Scientist: What is the target?

Colleague: It is the chemotaxis protein CheW from Zooshikella, or possibly one domain of it.

Scientist: The target sequence is: MDKQYLCFHLNGEYFVHSVSSIREVMPYLEPTPVPGSPDIVEGVLNIRGNVVSIISAQKLFNLNKSQTSVDSCIIIFDSQSDLYGLSVDAVDEIVTFNQSKMHVSEAENDLSKSPFIRGTVKHSKGLLIIVDFMNLLVIEQNTLRGG

The starting binder, with 94 residues, is: DRNFAALALFLLFMKYADRFYPGVRVSVDLDDEDGVYFEFRRPVKDKDGDEVEVTVDLFFNFEDIKNKADIEAALERFEEALEELEERKDEVQQ

Predicted complex (target, then binder):
């Protein structure tokens, strides 16, 4: 069954995430830093009365940080009971593919070691890295509580 | 899929604004159970040099964005919204 994914850019690579959990996409707005937060957390924003943590996707995937640009966006995900934001370099397009065409790569690089990477798929625009941030809450909770 | 149609429109609006209305920023909000909310904003400096932001909002019921003909009607409303945004920009700069 074909599913729809939002494509976004990180450090010149193409990433895709299922559209079903996306609540909002907005131009980048600098979050308010929270002292003592993990390094991957840029800060918080007040979005329609909700305090939402904004996570740097570049830091989450341990990539070299690029400069924030006019194209930078924040994607707000609805993760069951909480909203979380992800800052990305740009939002591009919606792509459609069947999950059966996904290739789960061997664990050869840093991206394949991430618990958020589901695999890759070849597309007319290039290689797309499929991610799922719904598990981010579990990992972040364990990290924050351990701190 | 409701999120697909809404996000497809968002990307269309964003690309169209980038090409024909440079400086306009677009956001999409899918929180409403009945439809999708778009906000178009442009920072401008008023006649005194102070930074202000002009905005226009646009809402679509999901029933109104189901098919190709709906998308054509949505583009007309989008263009009207951007024309309103330009008028508000001009008013602030007078």
């Amino acid at each position: 069954m074909d599913k729809q994914y939002l494509c976004f850019h990180l450090n010149g690579e193409y990433f895709v995430h299922s559209v079903s959990s996306i609540r909002e996409v907005m131009p980048y707005l600098e979050p308010t830093p929270v002292p003592g937060s993990p390094d991957i957390v840029e800060g918080v924003l007040n979005i329609r009365g909700n305090v939402v943590s904004i996570i740097s996707a570049q830091k989450l995937f341990n990539l070299n940080k690029s400069q924030t640009s006019v194209d930078s966006c924040i994607i707000i995900f609805d993760s069951q009971s909480d909203l979380y934001g992800l800052s990305v370099d740009a939002v591009d397009e919606i792509v459609t593919f069947n999950q059966s065409k996904m290739h789960v790569s061997e664990a050869e690089n840093d991206l394949s070691k991430s618990p958020f990477i589901r695999g890759t798929v070849k597309h007319s625009k290039g290689l797309l890295i499929i991610v799922d941030f719904m598990n981010l809450l579990v990992i972040e909770q364990n990290t924050l509580r351990g701190g | 899929d409701r999120n697909f149609a809404a996000l497809a429109l968002f990307l269309l609006f964003m690309k169209y604004a980038d090409r024909f209305y440079p400086g306009v920023r677009v956001s999409v909000d899918l929180d409403d159970e009945d439809g999708v909310y778009f906000e178009f904003r442009r920072p401008v400096k008023d006649k005194d040099g102070d930074e202000v932001e002009v905005t226009v909002d646009l809402f679509f019921n999901f029933e109104d964005i189901k098919n190709k003909a709906d998308i054509e009607a949505a583009l007309e409303r989008f263009e009207e919204a951007l024309e309103e945004l330009e008028e508000r920009k001009d008013e602030v700069q007078q």

Where does it sit?

Colleague: The binder's first helix lies against target Val19, Ile22, Val25 and Ile94, while its first strand and the following loop run alongside target Arg23 to Pro27. No binder here has been made or tested; all structures and outcomes are computed.

Scientist: Call the best design so far the template. Would I regret ordering the first trial, p.Ala8Asp?

Colleague: Probably; predicted binding gets worse. In the binder's first helix, alanine and aspartate alike only graze target Ile94. A charge beside that hydrophobic side chain may be unwelcome.

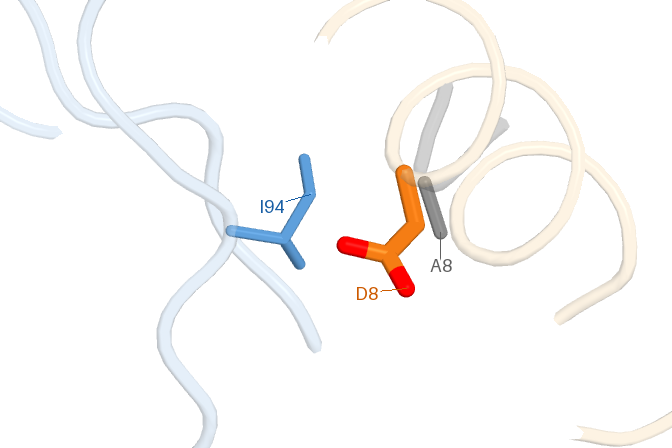
The p.Ala8Asp swap near target Ile94, with the old side chain gray, the new one orange and target residues blue. Throughout, dashed lines are the polar contacts of just the one model drawn; the text counts only contacts that most of the models share.

Scientist: Is the p.Phe4Gly variant worse at binding than the template?

Colleague: No, it's predicted to be better, and becomes the template. Phenylalanine at this helix position rests on target Gln4 and Ile94; glycine just brushes those and Val19. Binder Leu11 now reaches target Val91, so removing the ring perhaps lets the helix settle.

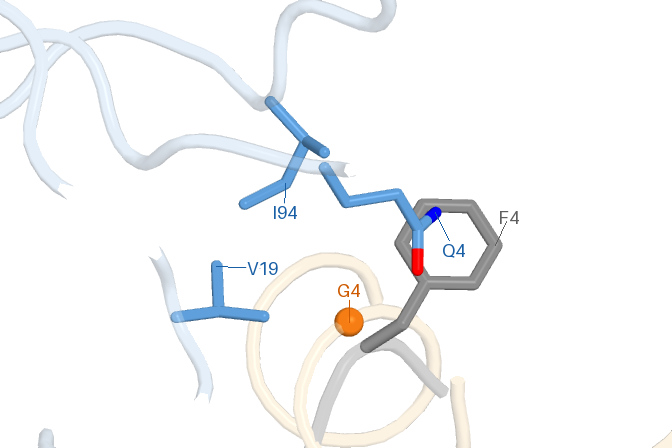
The p.Phe4Gly swap with target Gln4, Val19 and Ile94.

Scientist: True or false: with p.Ser27Asn, the binder no longer binds as well as the template.

Colleague: True, predicted binding is far weaker. Serine in the binder's first strand sits against target Met26. The asparagine variant has no reliable pose, so its contacts can't tell us why.

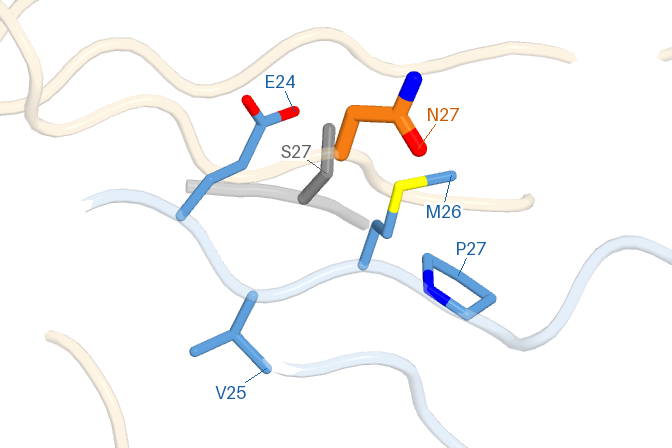
The p.Ser27Asn variant laid onto the earlier design's pose, with target Glu24 to Pro27.

Scientist: Is p.Asn3Phe something I'd regret ordering?

Colleague: Probably; modelled binding gets much worse. Asparagine in the helix hydrogen-bonds to the backbone of target Val19 and Ser20. Phenylalanine touches both but cannot make those bonds, which likely explains the loss. Binder Arg25 also loses a hydrogen bond to target Tyr28's backbone.

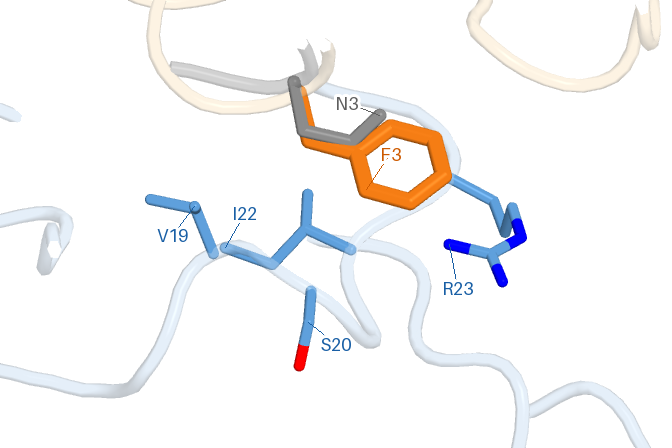
The p.Asn3Phe swap with target Val19, Ser20, Ile22 and Arg23.

Scientist: Does p.Gly4Met with p.Phe10Gly bind worse than the template?

Colleague: Yes, far worse in the prediction, with no dependable pose. The pair restores bulk near target Ile94 and removes the helix's ring from target Val25. Either could hurt.

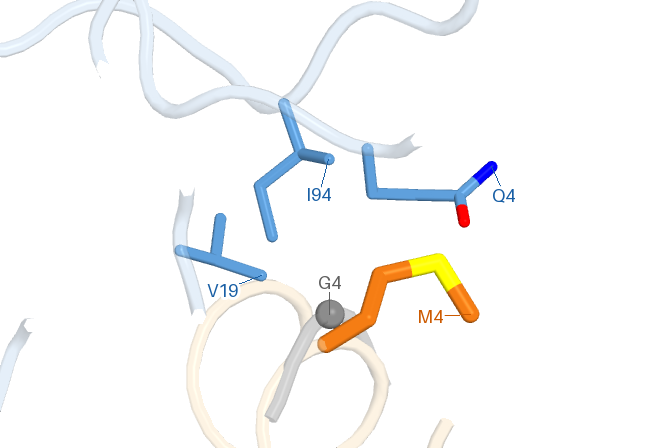
The p.Gly4Met swap with target Gln4, Val19 and Ile94.

Scientist: True or false: p.Arg25Met with p.Ser27Asn weakens binding.

Colleague: True, it's expected to bind less well. Methionine in the strand keeps arginine's contact with target Pro27 but loses the hydrogen bond to Tyr28's backbone. Asparagine rests on target Met26, as serine does. The drop is smaller than with p.Ser27Asn alone, which the contacts don't explain.

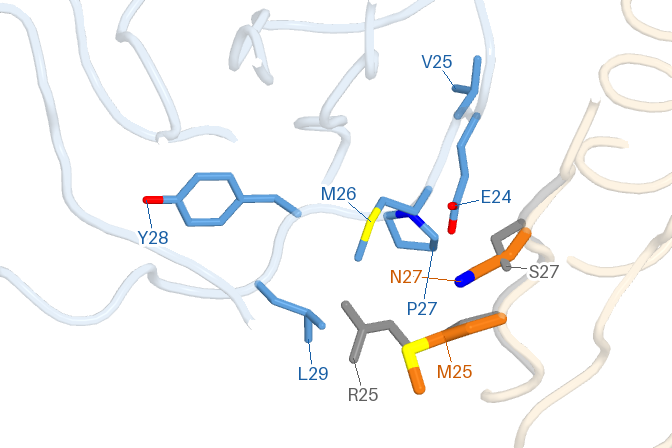
The p.Arg25Met and p.Ser27Asn swaps with target Glu24 to Leu29.

Scientist: Would I regret ordering p.Leu11Gln with p.Val28Ile?

Colleague: Probably; predicted binding falls sharply and the pose becomes uncertain. In the template, binder Leu11 lies across target Val91 to Ile94, and binder Val28 pairs its backbone with target Val25 and nestles against it. Polar glutamine may suit its patch poorly, or isoleucine may crowd the strand.

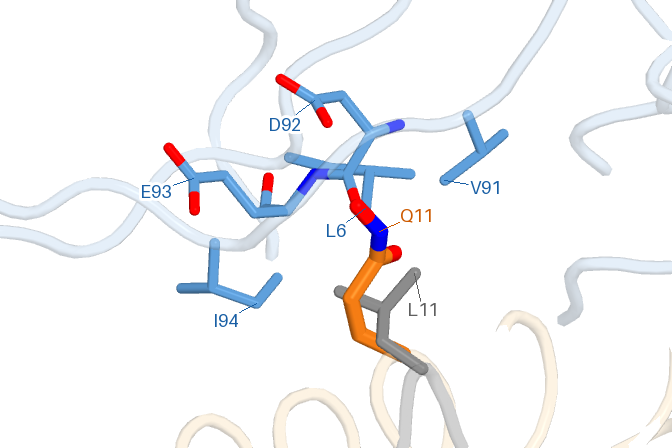
The p.Leu11Gln swap with target Leu6 and Val91 to Ile94.

Scientist: Is the variant with p.Asp18Lys and p.Arg41Leu worse than the template?

Colleague: No, it's predicted to be better, and both swaps carry forward. Aspartate in the helix sits near the like charge of target Asp71, whereas lysine forms a salt bridge with it. Binder position 41, in the second strand, has no lasting target contact either way, and binder Arg25 loses its bond to target Tyr28. The charge reversal is the likelier cause, though neither swap appears alone.

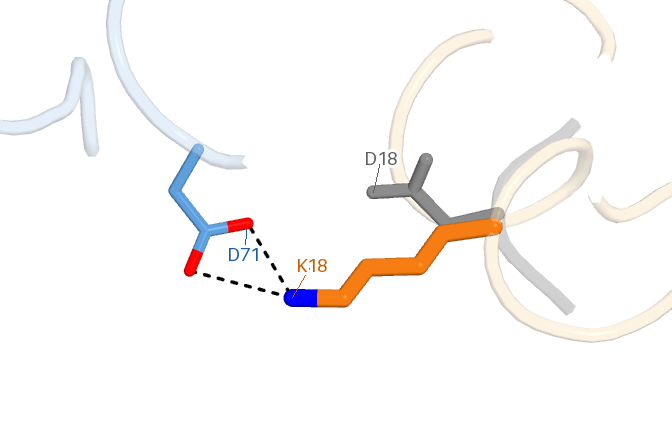
The p.Asp18Lys swap with target Asp71.

Scientist: True or false: with p.Asp1Glu and p.Leu7Ile, the binder falls short of the template.

Colleague: True, modelled binding is weaker. The binder's first residue keeps its backbone hydrogen bond to target Gln4. Isoleucine in the helix meets target Val19, Ile22 and Ile94 just as leucine does, but binder Leu30 slips off Ile22. Isoleucine's branching near the backbone may disturb the fit, though the swaps can't be separated.

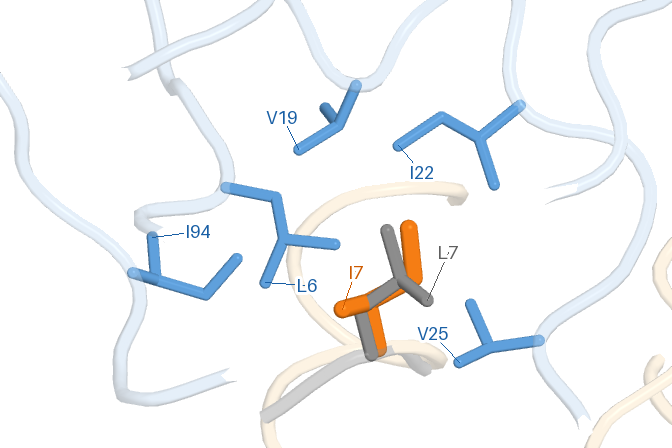
The p.Leu7Ile swap with target Leu6, Val19, Ile22, Val25 and Ile94.

Scientist: Is p.Asp1Ser an order I'd regret?

Colleague: Not really; predicted binding is about unchanged, so the template stays. Serine keeps the backbone bond to target Gln4 and adds a side-chain hydrogen bond, while binder Arg25 regains target Tyr28. Such bonds at the edge may be little better than bonds to water.

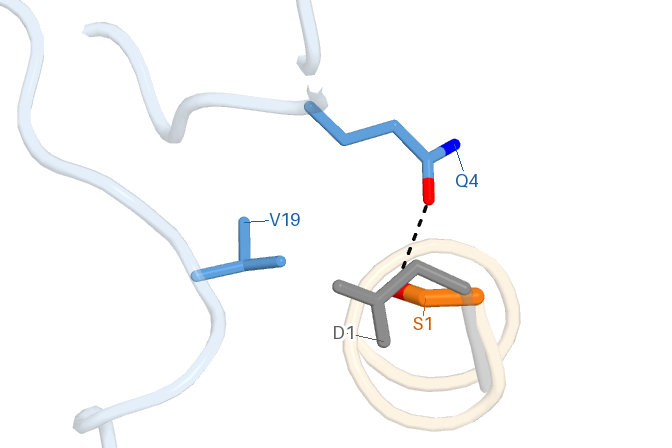
The p.Asp1Ser swap with target Gln4 and Val19.

Scientist: Is p.Val28Leu with p.Leu30Glu worse at binding?

Colleague: Yes, much worse as computed, and no trustworthy pose emerges. In the template, binder Val28 and the loop residue Leu30 pair their backbones with target Val25 and Arg23, and Leu30 also leans on Ile22 and Arg23. A longer side chain at 28 or a charge beside Ile22 could upset that pairing.

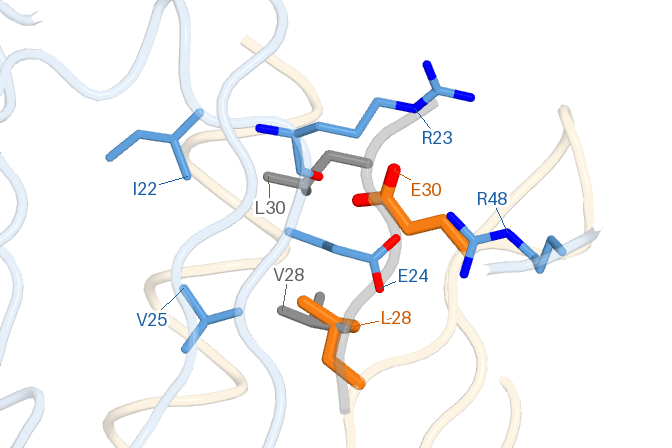
The p.Val28Leu and p.Leu30Glu swaps with target Ile22 to Val25 and Arg48.

Scientist: True or false: p.Leu7Ile with p.Leu30Phe binds less well than the template.

Colleague: True, far less well in the prediction. Both positions keep their target partners, and binder Asp29 comes up against target Glu24. The ring may fit badly or push those acids together, but the contacts leave the size of the drop unexplained.

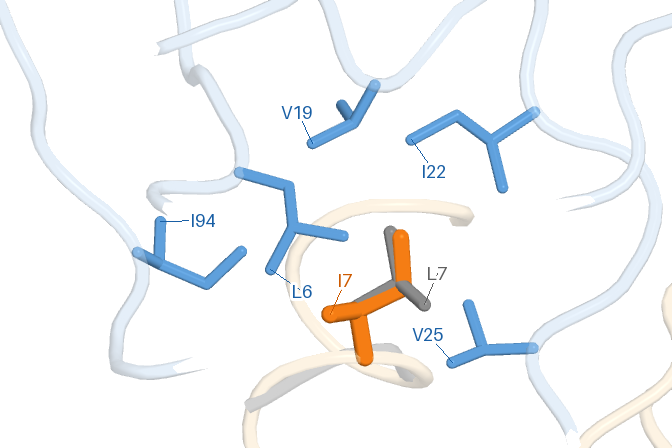
The p.Leu7Ile swap with target Leu6, Val19, Ile22, Val25 and Ile94.

Scientist: Would I regret ordering p.Asp29Asn?

Colleague: No, it improves predicted binding and becomes the template. Aspartate in the strand forms a salt bridge with target Arg48 but sits near the negative Glu24. Neutral asparagine gives up the bridge and hydrogen-bonds to Glu24. Relieving the repulsion seems to outweigh losing both the bridge and binder Leu30's contact with target Ile22.

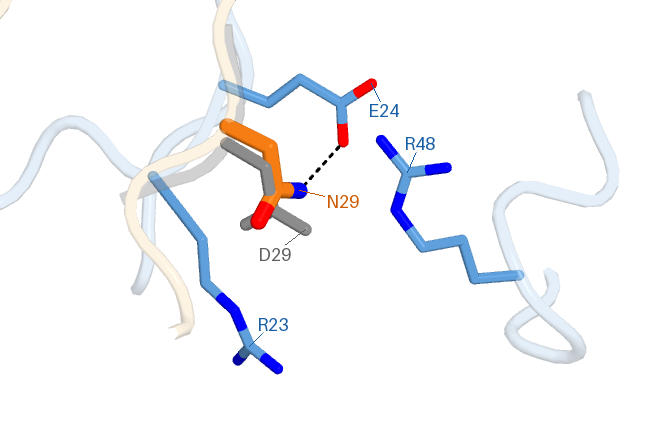
The p.Asp29Asn swap with target Arg23, Glu24 and Arg48.

Scientist: Is the p.Lys15Glu variant worse than the template?

Colleague: No, they're comparable in predicted binding, and the template stands. Lysine in the helix only skims target Asp92, and glutamate makes no persistent contact, so charge probably matters little here.

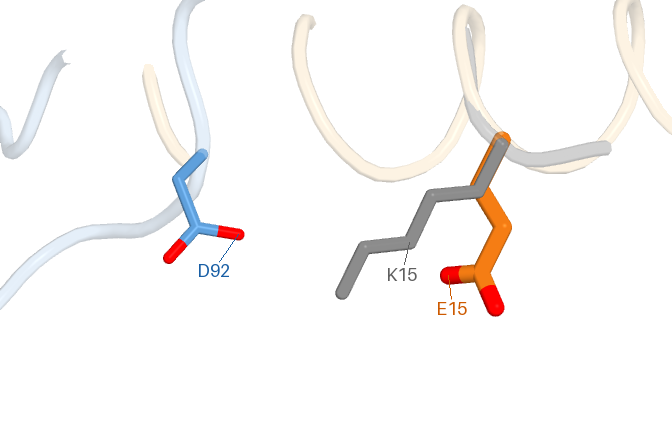
The p.Lys15Glu swap with target Asp92.

Scientist: True or false: with p.Val28Gly, the binder no longer binds as well.

Colleague: True, predicted binding is far weaker. Glycine keeps the backbone pairing with target Val25 but has no side chain to set against it. Binder Asn29 trades its bond to target Glu24 for contact with Arg48, which binder Asp31 now salt-bridges. Valine probably supplies both hydrophobic contact and strand stiffness.

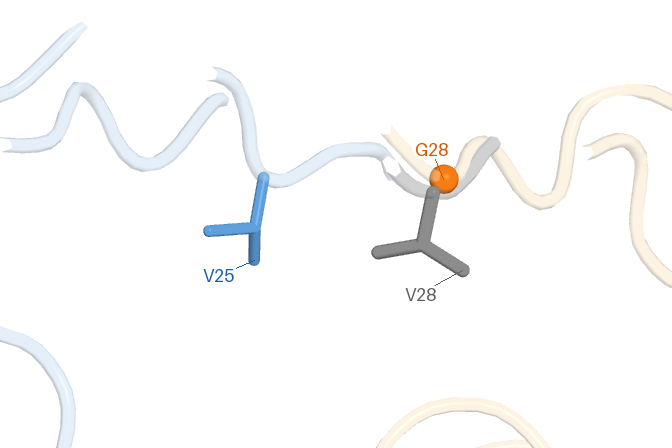
The p.Val28Gly swap with target Val25.

Scientist: Is p.Phe10Tyr something I'd regret ordering?

Colleague: Not really; modelled binding is about the same, and the swap isn't kept. Either ring rests on target Val25, so the hydroxyl seems tolerated. Binder Asp31 gains a salt bridge with target Arg48, while binder Met14 loses contact with target Val91.

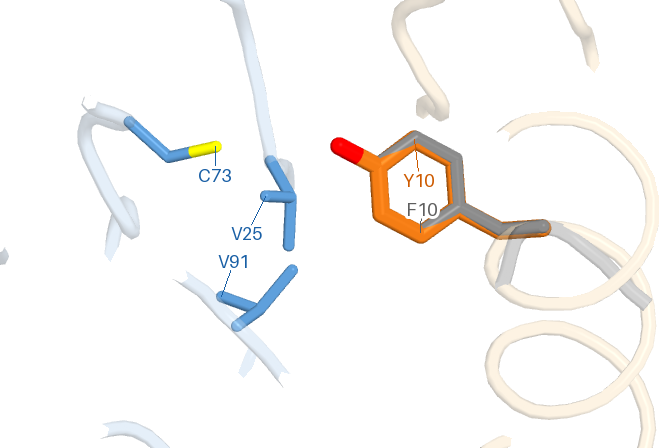
The p.Phe10Tyr swap with target Val25, Cys73 and Val91.

Scientist: Which design is best overall?

Colleague: The one carrying p.Phe4Gly, p.Asp18Lys, p.Arg41Leu and p.Asp29Asn. It is predicted to bind far better than the start, with a confidently modelled interface.

Its sequence is: DRNGAALALFLLFMKYAKRFYPGVRVSVNLDDEDGVYFEFLRPVKDKDGDEVEVTVDLFFNFEDIKNKADIEAALERFEEALEELEERKDEVQQ

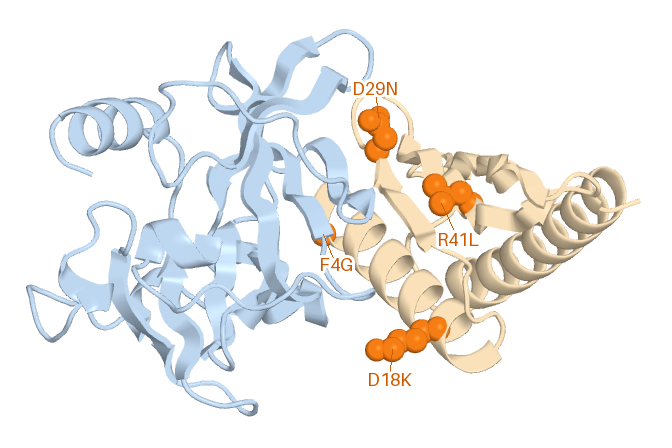
The whole final complex, with the target pale blue, the binder pale orange and side chains that differ from the start as orange spheres.

Scientist: So what does this target want from a binder?

Colleague: The predictions favor a hydrophobic helix face: binder Leu7 against target Val19, Ile22 and Ile94, an aromatic ring at 10 against Val25, and Leu11 across Val91 to Ile94. They favor glycine over phenylalanine at binder position 4, and Asn3 for bonding to the target backbone at Val19 and Ser20.

Alongside, they favor backbone pairing with target Arg23 and Val25, using binder Val28 and Leu30, with a small serine at 27. Near target Glu24, an amide does better than an acid, and lysine probably suits target Asp71. Binder positions 1 and 15 look forgiving.

They argue against aspartate at binder position 8, phenylalanine at 3, asparagine at 27 and glycine at 28. Replacing the leucines at 7, 11 or 30 also looks risky, though those swaps appear only in pairs.